# Editing a minibinder against a Labilibaculum sigma factor sensor

The target is the sensor of an ECF-type sigma factor from Labilibaculum, possibly only one domain of it.

Target sequence: MKQILIILTLVIAFSHSSTAQERGHGMHDHMSEKFAAQKISFITQKLELTPDEAQVFWPLYNELEKKKSENREQAKILFRKLRSSSEGLSDKELGVLSDELIEIKLQDANLQKEYHLKFKKVLSAKKILTLYHTEKQFQSMLLKQIKERGRHQHDEQE

Starting minibinder: MALTQEELYRKLARLVAFEFGIEDYDLEDEDFQDILDSIIKAFAGGDEDEFVEWLMENYDLDEERAREFARDIRDVLSGS

In silico complex, binder last:
Amino acid sequence: MKQILIILTLVIAFSHSSTAQERGHGMHDHMSEKFAAQKISFITQKLELTPDEAQVFWPLYNELEKKKSENREQAKILFRKLRSSSEGLSDKELGVLSDELIEIKLQDANLQKEYHLKFKKVLSAKKILTLYHTEKQFQSMLLKQIKERGRHQHDEQE
Amino acid sequence: MALTQEELYRKLARLVAFEFGIEDYDLEDEDFQDILDSIIKAFAGGDEDEFVEWLMENYDLDEERAREFARDIRDVLSGS
């Protein structure tokens, strides 16, 4: 539970003490920060993590999430290049971008495999499969909350 | 070149997924579709500054992030 308390503290402190020294790199996934405590609580509960498991699991999970966020930012930049320049790009330039696209997909798959193997050293196979299911459940809950925010603040629609 | 509505929806979905950190999204998910439709309506309902303010209010984005997101959405929806 030490990681849960640290994350909650950092989220609150981040709004007040986020400085150039921290450099919140990658423009951070703002919504994921807002829901970080909920995600930790939800996963911990669903996996029934023991204290020993949680102590090793959460640093690994947080490390993976950071690397996935970096890959996501790289992909966003690539797709921005494709949108803004596709009409003026030569076949050679498009070839380079197509190579980058495949490399990003490979990086993401390799990340998932690497951390899956690390999770196997900490968690039972049942808990790992529960993790992957729970992540999908949390994403559904997240989508519902995002949808509801749009409705509550949508007073300007015709 | 005019994009099909399905192609526009796919490009917008990818962009929204990047912003919210959504993985393996399903375009048939009704909650996701509702989010995309709300963004499209908000984009069509005003100029870019108004849309930026809407993004900031509805998704708690800071101004720099909201402007980046808004520009990307404009590029997708307007065909650049």

All structures and binding outcomes here were predicted by computer, not measured.

## Step 1

Arg10→Leu/Phe18→Arg/Trp54→Tyr made the binder far less likely to bind, by the model, and no reliable complex emerged. In the starting design, the first baseline, Phe18 of helix 1 lay against the target's Arg72, Ala75, Lys76 and Phe79, where another positive charge would plausibly be repelled. Trp54 had hydrogen-bonded to target His154, while Arg10 had no lasting contact.

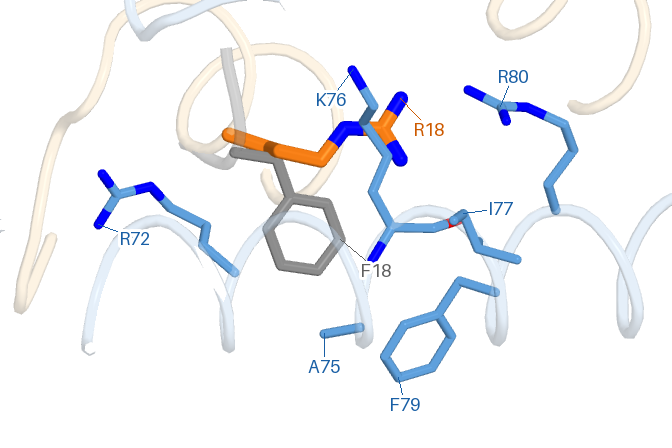
Phe18→Arg laid onto the earlier pose near target Arg72, Lys76 and Phe79, with the old side chain gray, the new one orange and target residues blue. Dashes in these pictures mark polar contacts in a single prediction; a bond that most other predictions lack is treated as absent in the text.

## Step 2

With Tyr59→Arg/Arg65→Met, predicted binding became much less likely, and the model could not place the binder with confidence. Tyr59 in helix 3 had rested on the target's Met31 and Ile146, nonpolar partners probably ill suited to arginine. Arg65 in helix 4 had met target Met27 and His28, so either edit could have mattered.

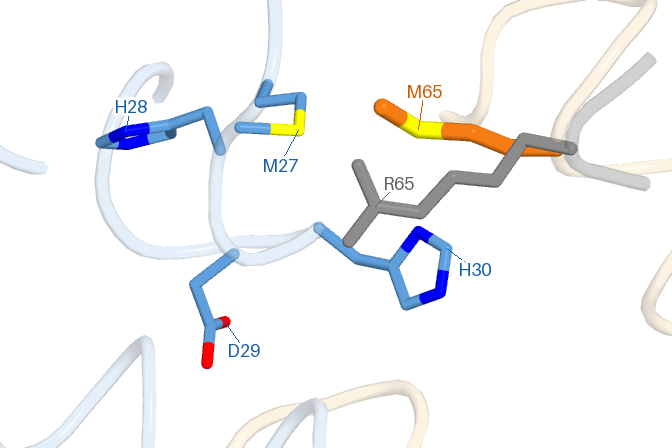
Arg65→Met beside the target's Met27, His28, Asp29 and His30.

## Step 3

The model judged Leu15→Gln/Tyr59→Val less likely to bind than the baseline. Gln15 in helix 1 gained a hydrogen bond to the target's Arg83, but the short Val59 kept target Ile146 without reaching Met31. The binder moved, and its Phe20 also left Met31. The lost nonpolar contact may have outweighed the new bond.

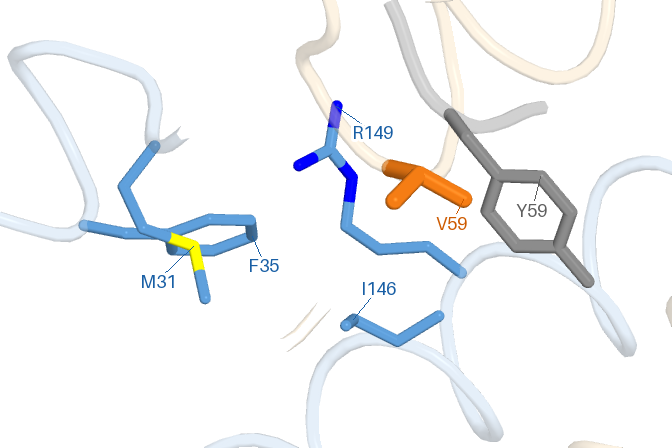
Tyr59→Val with target Met31, Ile146 and Arg149.

## Step 4

Glu23→Val/Asp60→Lys left the design far less likely to bind, with no dependable predicted pose. These loop acids had formed salt bridges, Glu23 with the target's Lys68 and Asp60 with its Lys34 and Arg149. Valine could not pair with a charge, and lysine probably turned attraction into repulsion.

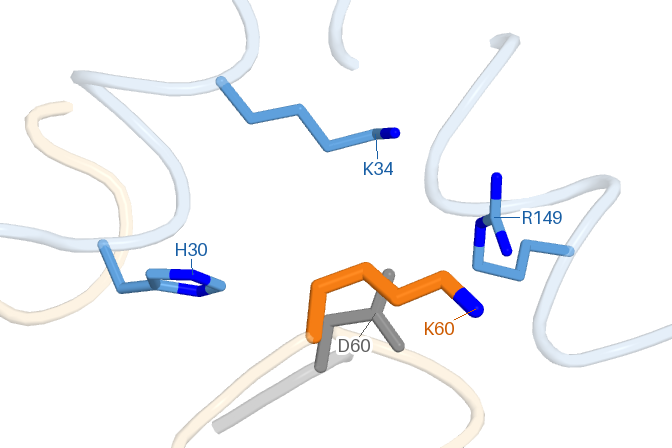
Asp60→Lys near target His30, Lys34 and Arg149.

## Step 5

Binding was less likely, by the model, after Phe18→Thr/Gly21→Leu. Leu21, in the loop after helix 1, settled against the target's Arg72. Thr18, however, only grazed target Arg72 and Lys76 and lost Ala75 and Phe79. A small polar residue seemed unable to cover the patch that phenylalanine had occupied.

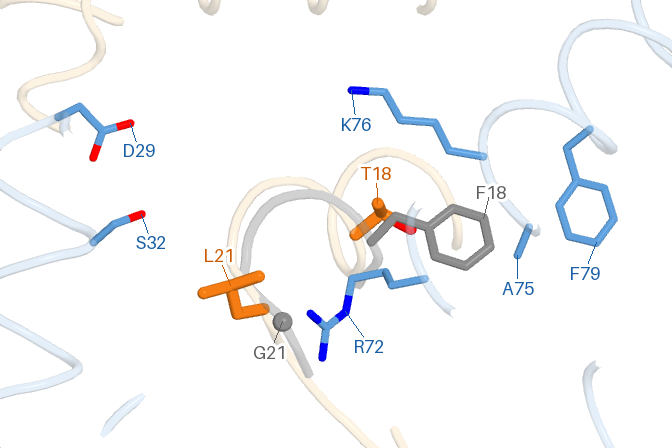
Phe18→Thr/Gly21→Leu with target Arg72, Ala75, Lys76 and Phe79.

## Step 6

Ser38→Ile/Leu61→Met made the design more likely to bind, by the model, and it became the baseline. Ser38 in helix 2 had made no lasting contact, whereas isoleucine fitted against the target's Lys147, Gly150 and Arg151. Glycine leaves room on a helix surface, and lysine and arginine have nonpolar stems that isoleucine can cover.

In the adjusted pose, the binder's Asp31 and Asp34 gained salt bridges to target Lys144 and Lys147, respectively. The loop residue Met61 only brushed the target, so Ile38 was the likelier contributor, though it was not tested alone.

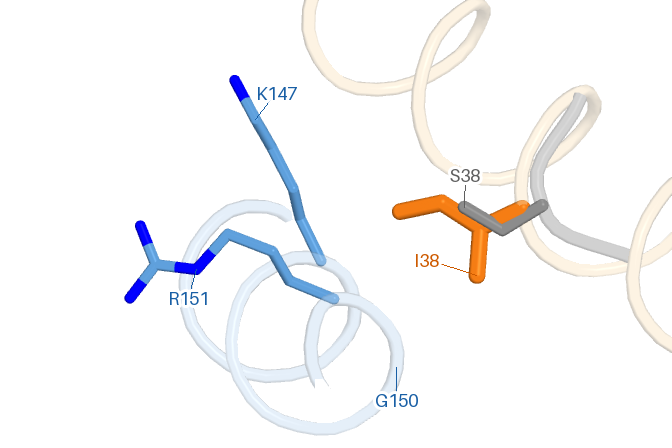
Ser38→Ile by target Lys147, Gly150 and Arg151, with the old binder laid onto the new pose.

## Step 7

Gln5→Leu/Arg14→Ser sharply lowered the modelled likelihood of binding. In helix 1, Gln5 had touched the target's Leu8, and Arg14 had leaned on its Phe79. Neither replacement kept its contact, and as the binder shifted, its Phe18 lost target Ala75. Serine was probably too short to stand in for arginine.

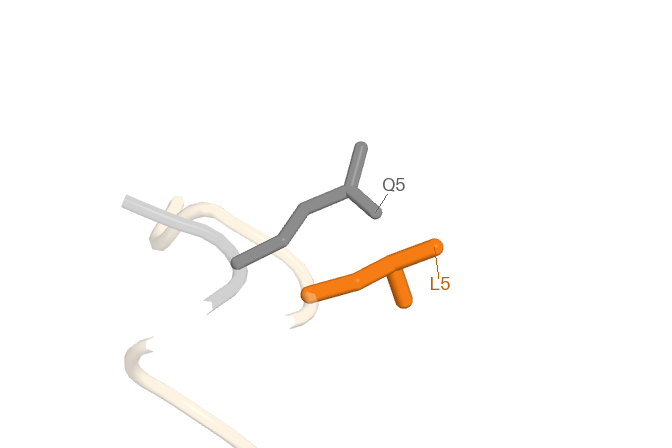
Gln5→Leu, with the old binder laid onto the new pose and no target residue near enough to draw.

## Step 8

The variant Asp24→Tyr/Val76→Tyr/Leu77→Val was predicted to be less likely to bind. Tyr24, in a loop, gained side-chain contact and a backbone hydrogen bond with the target's Gln139. In helix 4, however, Tyr76 gave up valine's contact with target Arg83 and merely skimmed Phe79, while Val77 lost target Val11. Those losses may have cost more than the loop gained.

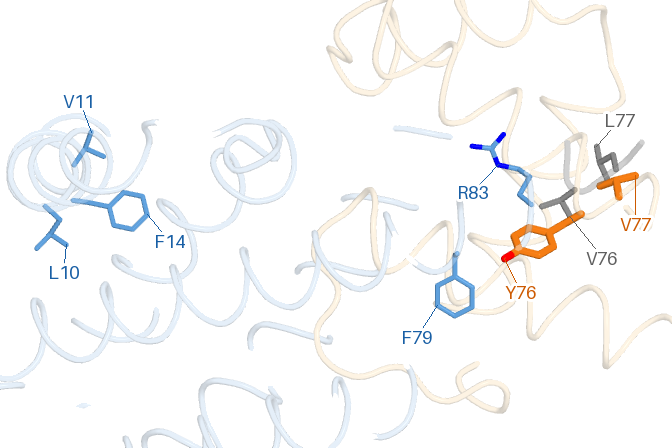
Val76→Tyr/Leu77→Val with target Val11, Phe79 and Arg83.

## Step 9

After Asp24→Glu/Glu57→Tyr/Asp72→Asn, the model rated binding far less likely and found no convincing complex. Asp24 had hardly met the target, and Glu57 in helix 3 had no stable partner there. Asp72 in helix 4 had formed salt bridges with target Arg80 and Arg83, making its lost charge the clearest suspect.

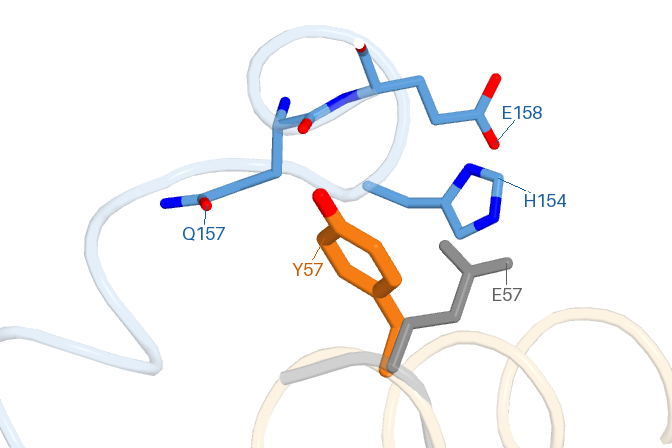
Glu57→Tyr laid onto the earlier pose, near target His154, Gln157 and Glu158.

## Step 10

Phe20→Tyr/Asp29→Glu/Lys41→Asn came out much less likely to bind in the prediction. Tyr20 in helix 1 still lay against the target's Met31 and Ile146, and binder positions 29 and 41 were marginal before and after. The binder moved, its Phe18 losing target Arg72 and its Ile22 losing Ile146. A hydroxyl among nonpolar neighbours may have been costly, but the edited residues' contacts did not explain the drop.

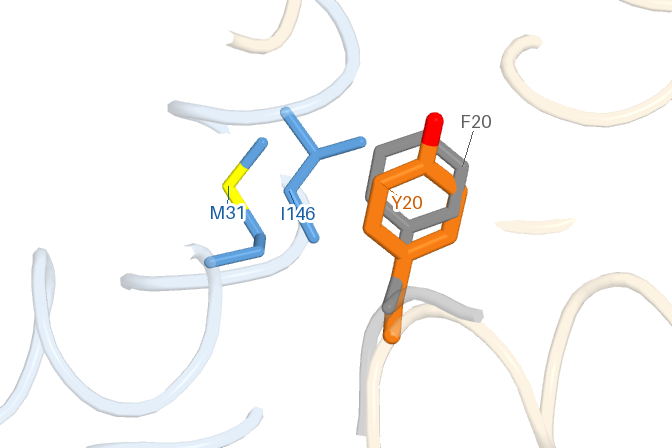
Phe20→Tyr against target Met31 and Ile146.

## Step 11

By the model, Phe18→Leu/Asp60→Gly was more likely to bind, and these edits were carried forward. Leu18 kept phenylalanine's contacts with the target's Arg72, Ala75, Lys76 and Phe79, suggesting that this patch needed nonpolar bulk but no aromatic ring.

Gly60 gave up the salt bridges to target Lys34 and Arg149 and formed a hydrogen bond between its backbone and that of target His30. Glycine's flexibility may have let the loop approach. The acid was thus dispensable here, although the share of each edit remained unknown.

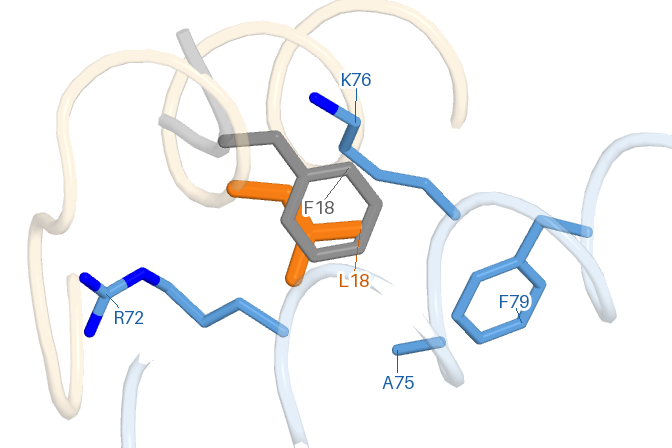
Phe18→Leu among target Arg72, Ala75, Lys76 and Phe79.

## Step 12

Arg14→Trp/Ile38→Pro was far less likely to bind than the new baseline, according to the model. Trp14 still reached the target's Phe79, but Pro38 lost target Lys147 and Arg151 and scarcely met Gly150. Proline lacks the amide hydrogen a helix relies on and may have distorted helix 2. The binder's Leu18 also slipped off target Arg72 and Phe79.

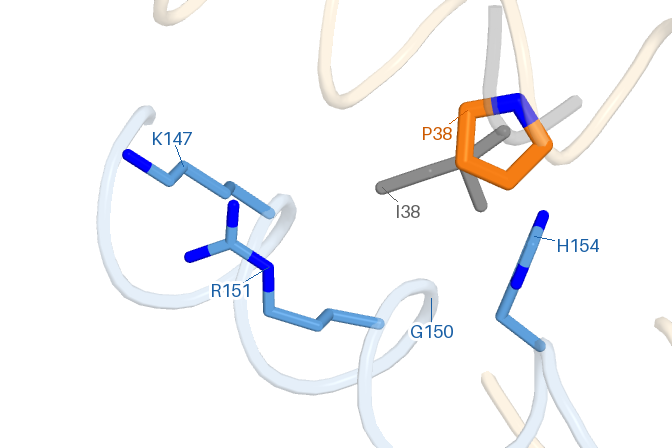
Ile38→Pro beside target Lys147, Gly150 and Arg151.

## Step 13

The predicted chance of binding fell steeply with Ile35→Tyr/Met61→Leu. Ile35 in helix 2 had nestled among the target's Leu143, Ile146 and Lys147. Tyrosine lost Lys147, and the binder's Phe20 and Ile22 came away from Ile146, as though the larger ring had pushed the surfaces apart. Binder position 61 had no consistent contact with either side chain.

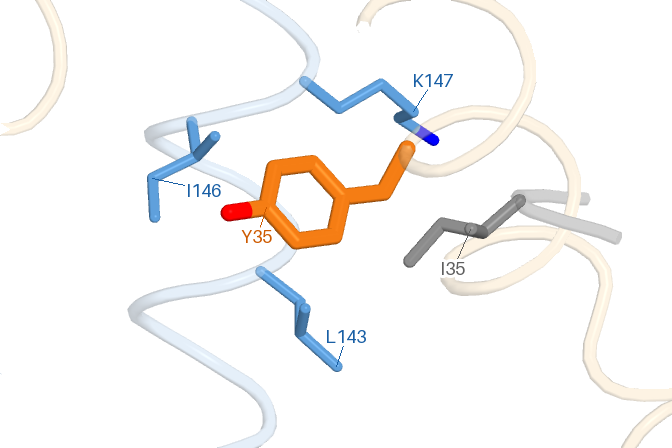
Ile35→Tyr with target Leu143, Ile146 and Lys147.

## Step 14

Tyr59→Leu/Asp75→Glu made binding far less likely in the model. In the baseline, Tyr59 lay against the target's Met31, Ile146, Arg149 and Gly150 and hydrogen-bonded to the backbone of Ile146 and Gly150. Leucine retained only nonpolar contact with Ile146. A new salt bridge from Glu75 in helix 4 to target Arg83 apparently could not compensate.

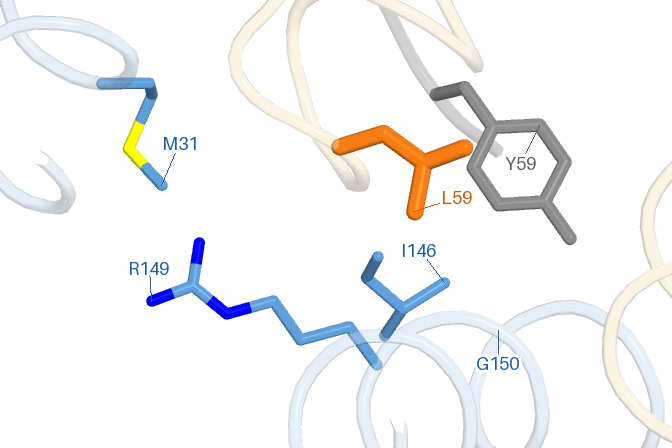
Tyr59→Leu with target Met31, Ile146, Arg149 and Gly150.

## Step 15

Asp31→Gln/Glu68→Asn was about as likely to bind, by the model, and the baseline stood. Gln31 in helix 2 lost the salt bridges to the target's Lys144 and Lys147 but lay against its Leu143 and Lys144. Asn68 in helix 4 lost the bridge to target Arg80. These charge pairs seemed to add little, perhaps because water competes for exposed charges.

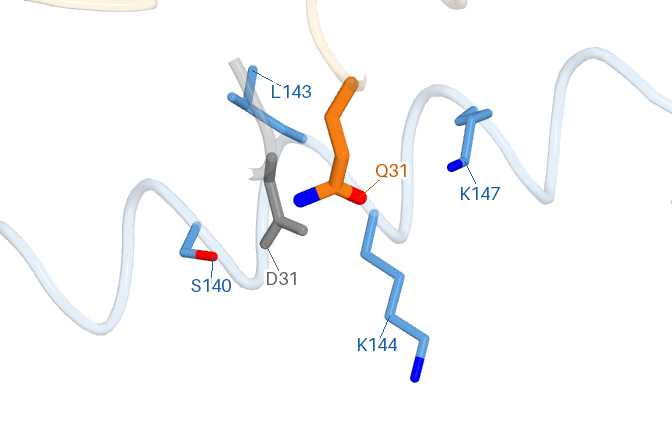
Asp31→Gln near target Leu143, Lys144 and Lys147.

## Step 16

The model found Phe20→Ile/Tyr59→Phe much less likely to bind. Ile20 lost the contact with the target's Ile146. Phe59 kept target Met31 and Ile146, but without a hydroxyl it made no hydrogen bonds to the target backbone, and it left Arg149 and Gly150. Every replacement tried for Tyr59 lacked that hydroxyl, which suggested a role for it, though none was tested alone.

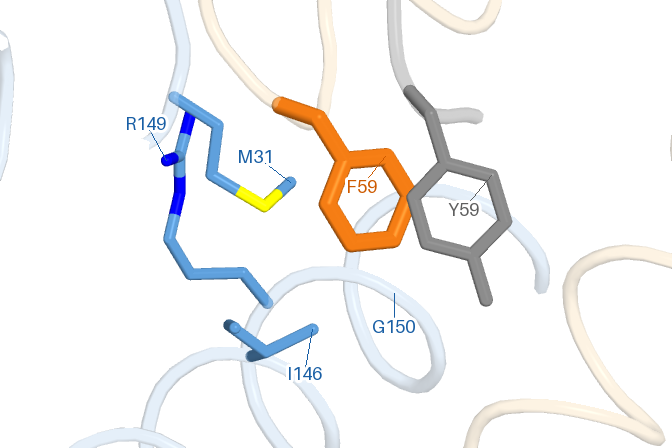
Tyr59→Phe with target Met31, Ile146, Arg149 and Gly150.

## Step 17

With Ala2→Ser/Glu68→Leu/Ile73→Val, the design became more likely to bind, by the model, and replaced the baseline. Leu68 traded a salt bridge with the target's Arg80 for a glancing contact. Binder positions 2, near the N-terminus, and 73, in helix 4, stayed clear of the target. As the pose adjusted, the binder's Asn58 regained a backbone hydrogen bond to target Arg149. The edited residues' own contacts did not account for the gain.

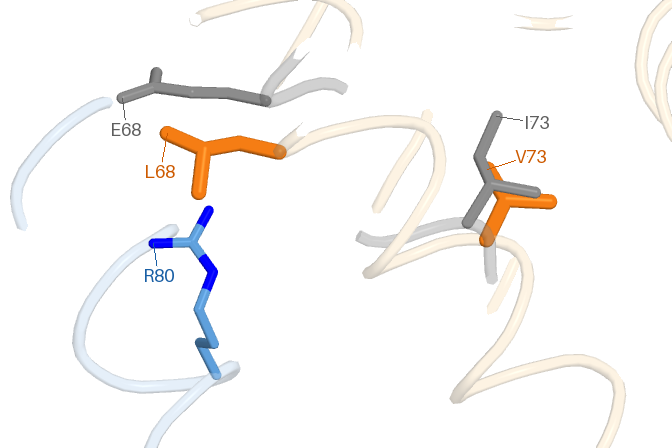
Glu68→Leu/Ile73→Val with the target's Arg80.

## Step 18

Arg14→His/Phe32→His/Gly45→Met left predicted binding far less likely, with no trustworthy pose. Arg14 had rested on the target's Phe79, and Phe32 in helix 2 on its Leu143. Histidine, shorter than arginine and more polar than phenylalanine, may have weakened these contacts. Gly45, also in helix 2, had made no regular contact.

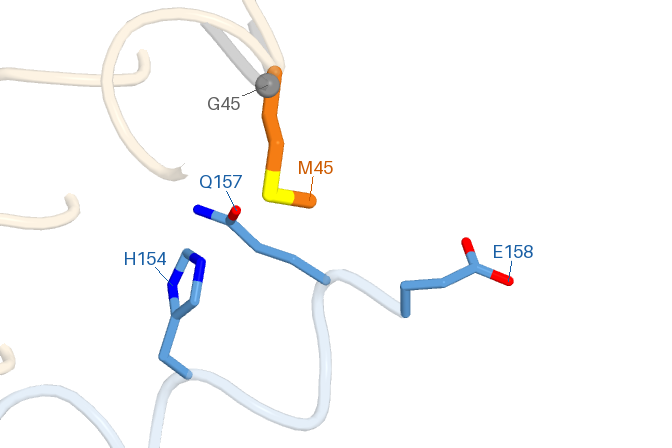
Gly45→Met laid onto the earlier pose, near target His154, Gln157 and Glu158.

## What the predictions favor

The best design came from step 17 and carried Ala2→Ser/Phe18→Leu/Ser38→Ile/Asp60→Gly/Leu61→Met/Glu68→Leu/Ile73→Val. By the model, it was far more likely to bind than the starting design, and its interface was predicted with confidence.

Final minibinder: MSLTQEELYRKLARLVALEFGIEDYDLEDEDFQDILDIIIKAFAGGDEDEFVEWLMENYGMDEERARLFARDVRDVLSGS

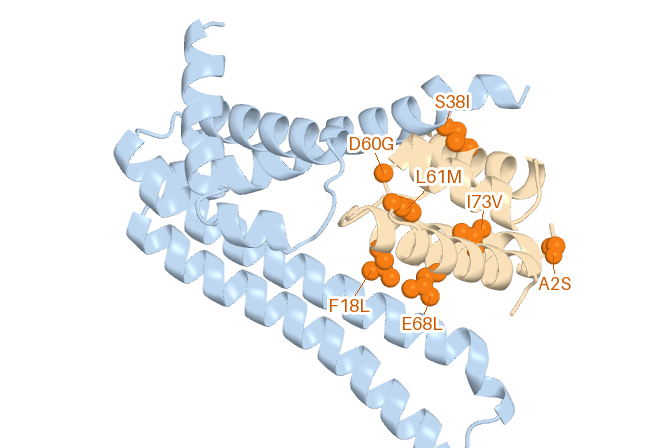
The final complex, with the target pale blue, the binder pale orange and side chains that differ from the start as orange spheres.

Because edits always came in groups, preferences at single positions remained inferences. The predictions favored nonpolar cover for the target helix bearing Leu143, Ile146, Lys147 and Gly150, supplied by the binder's Phe20, Ile22, Phe32, Ile35 and Ile38. Binder Tyr59 added a ring and hydrogen bonds to that helix's backbone, with a flexible glycine beside it at 60. Around the target's Phe79, they favored a sizeable nonpolar residue such as leucine at binder position 18, with arginine kept at 14 and valine at 76.

For the target's basic residues, the predictions favored keeping binder Glu23 opposite Lys68 and Asp72 opposite Arg80 and Arg83, while the acids at binder positions 31, 60 and 68 appeared replaceable. They argued against positive charge at binder positions 18 and 60, a small polar residue at 18, a bulky ring at 35, proline at 38, and the replacements tried for Arg14, Phe20 and Tyr59.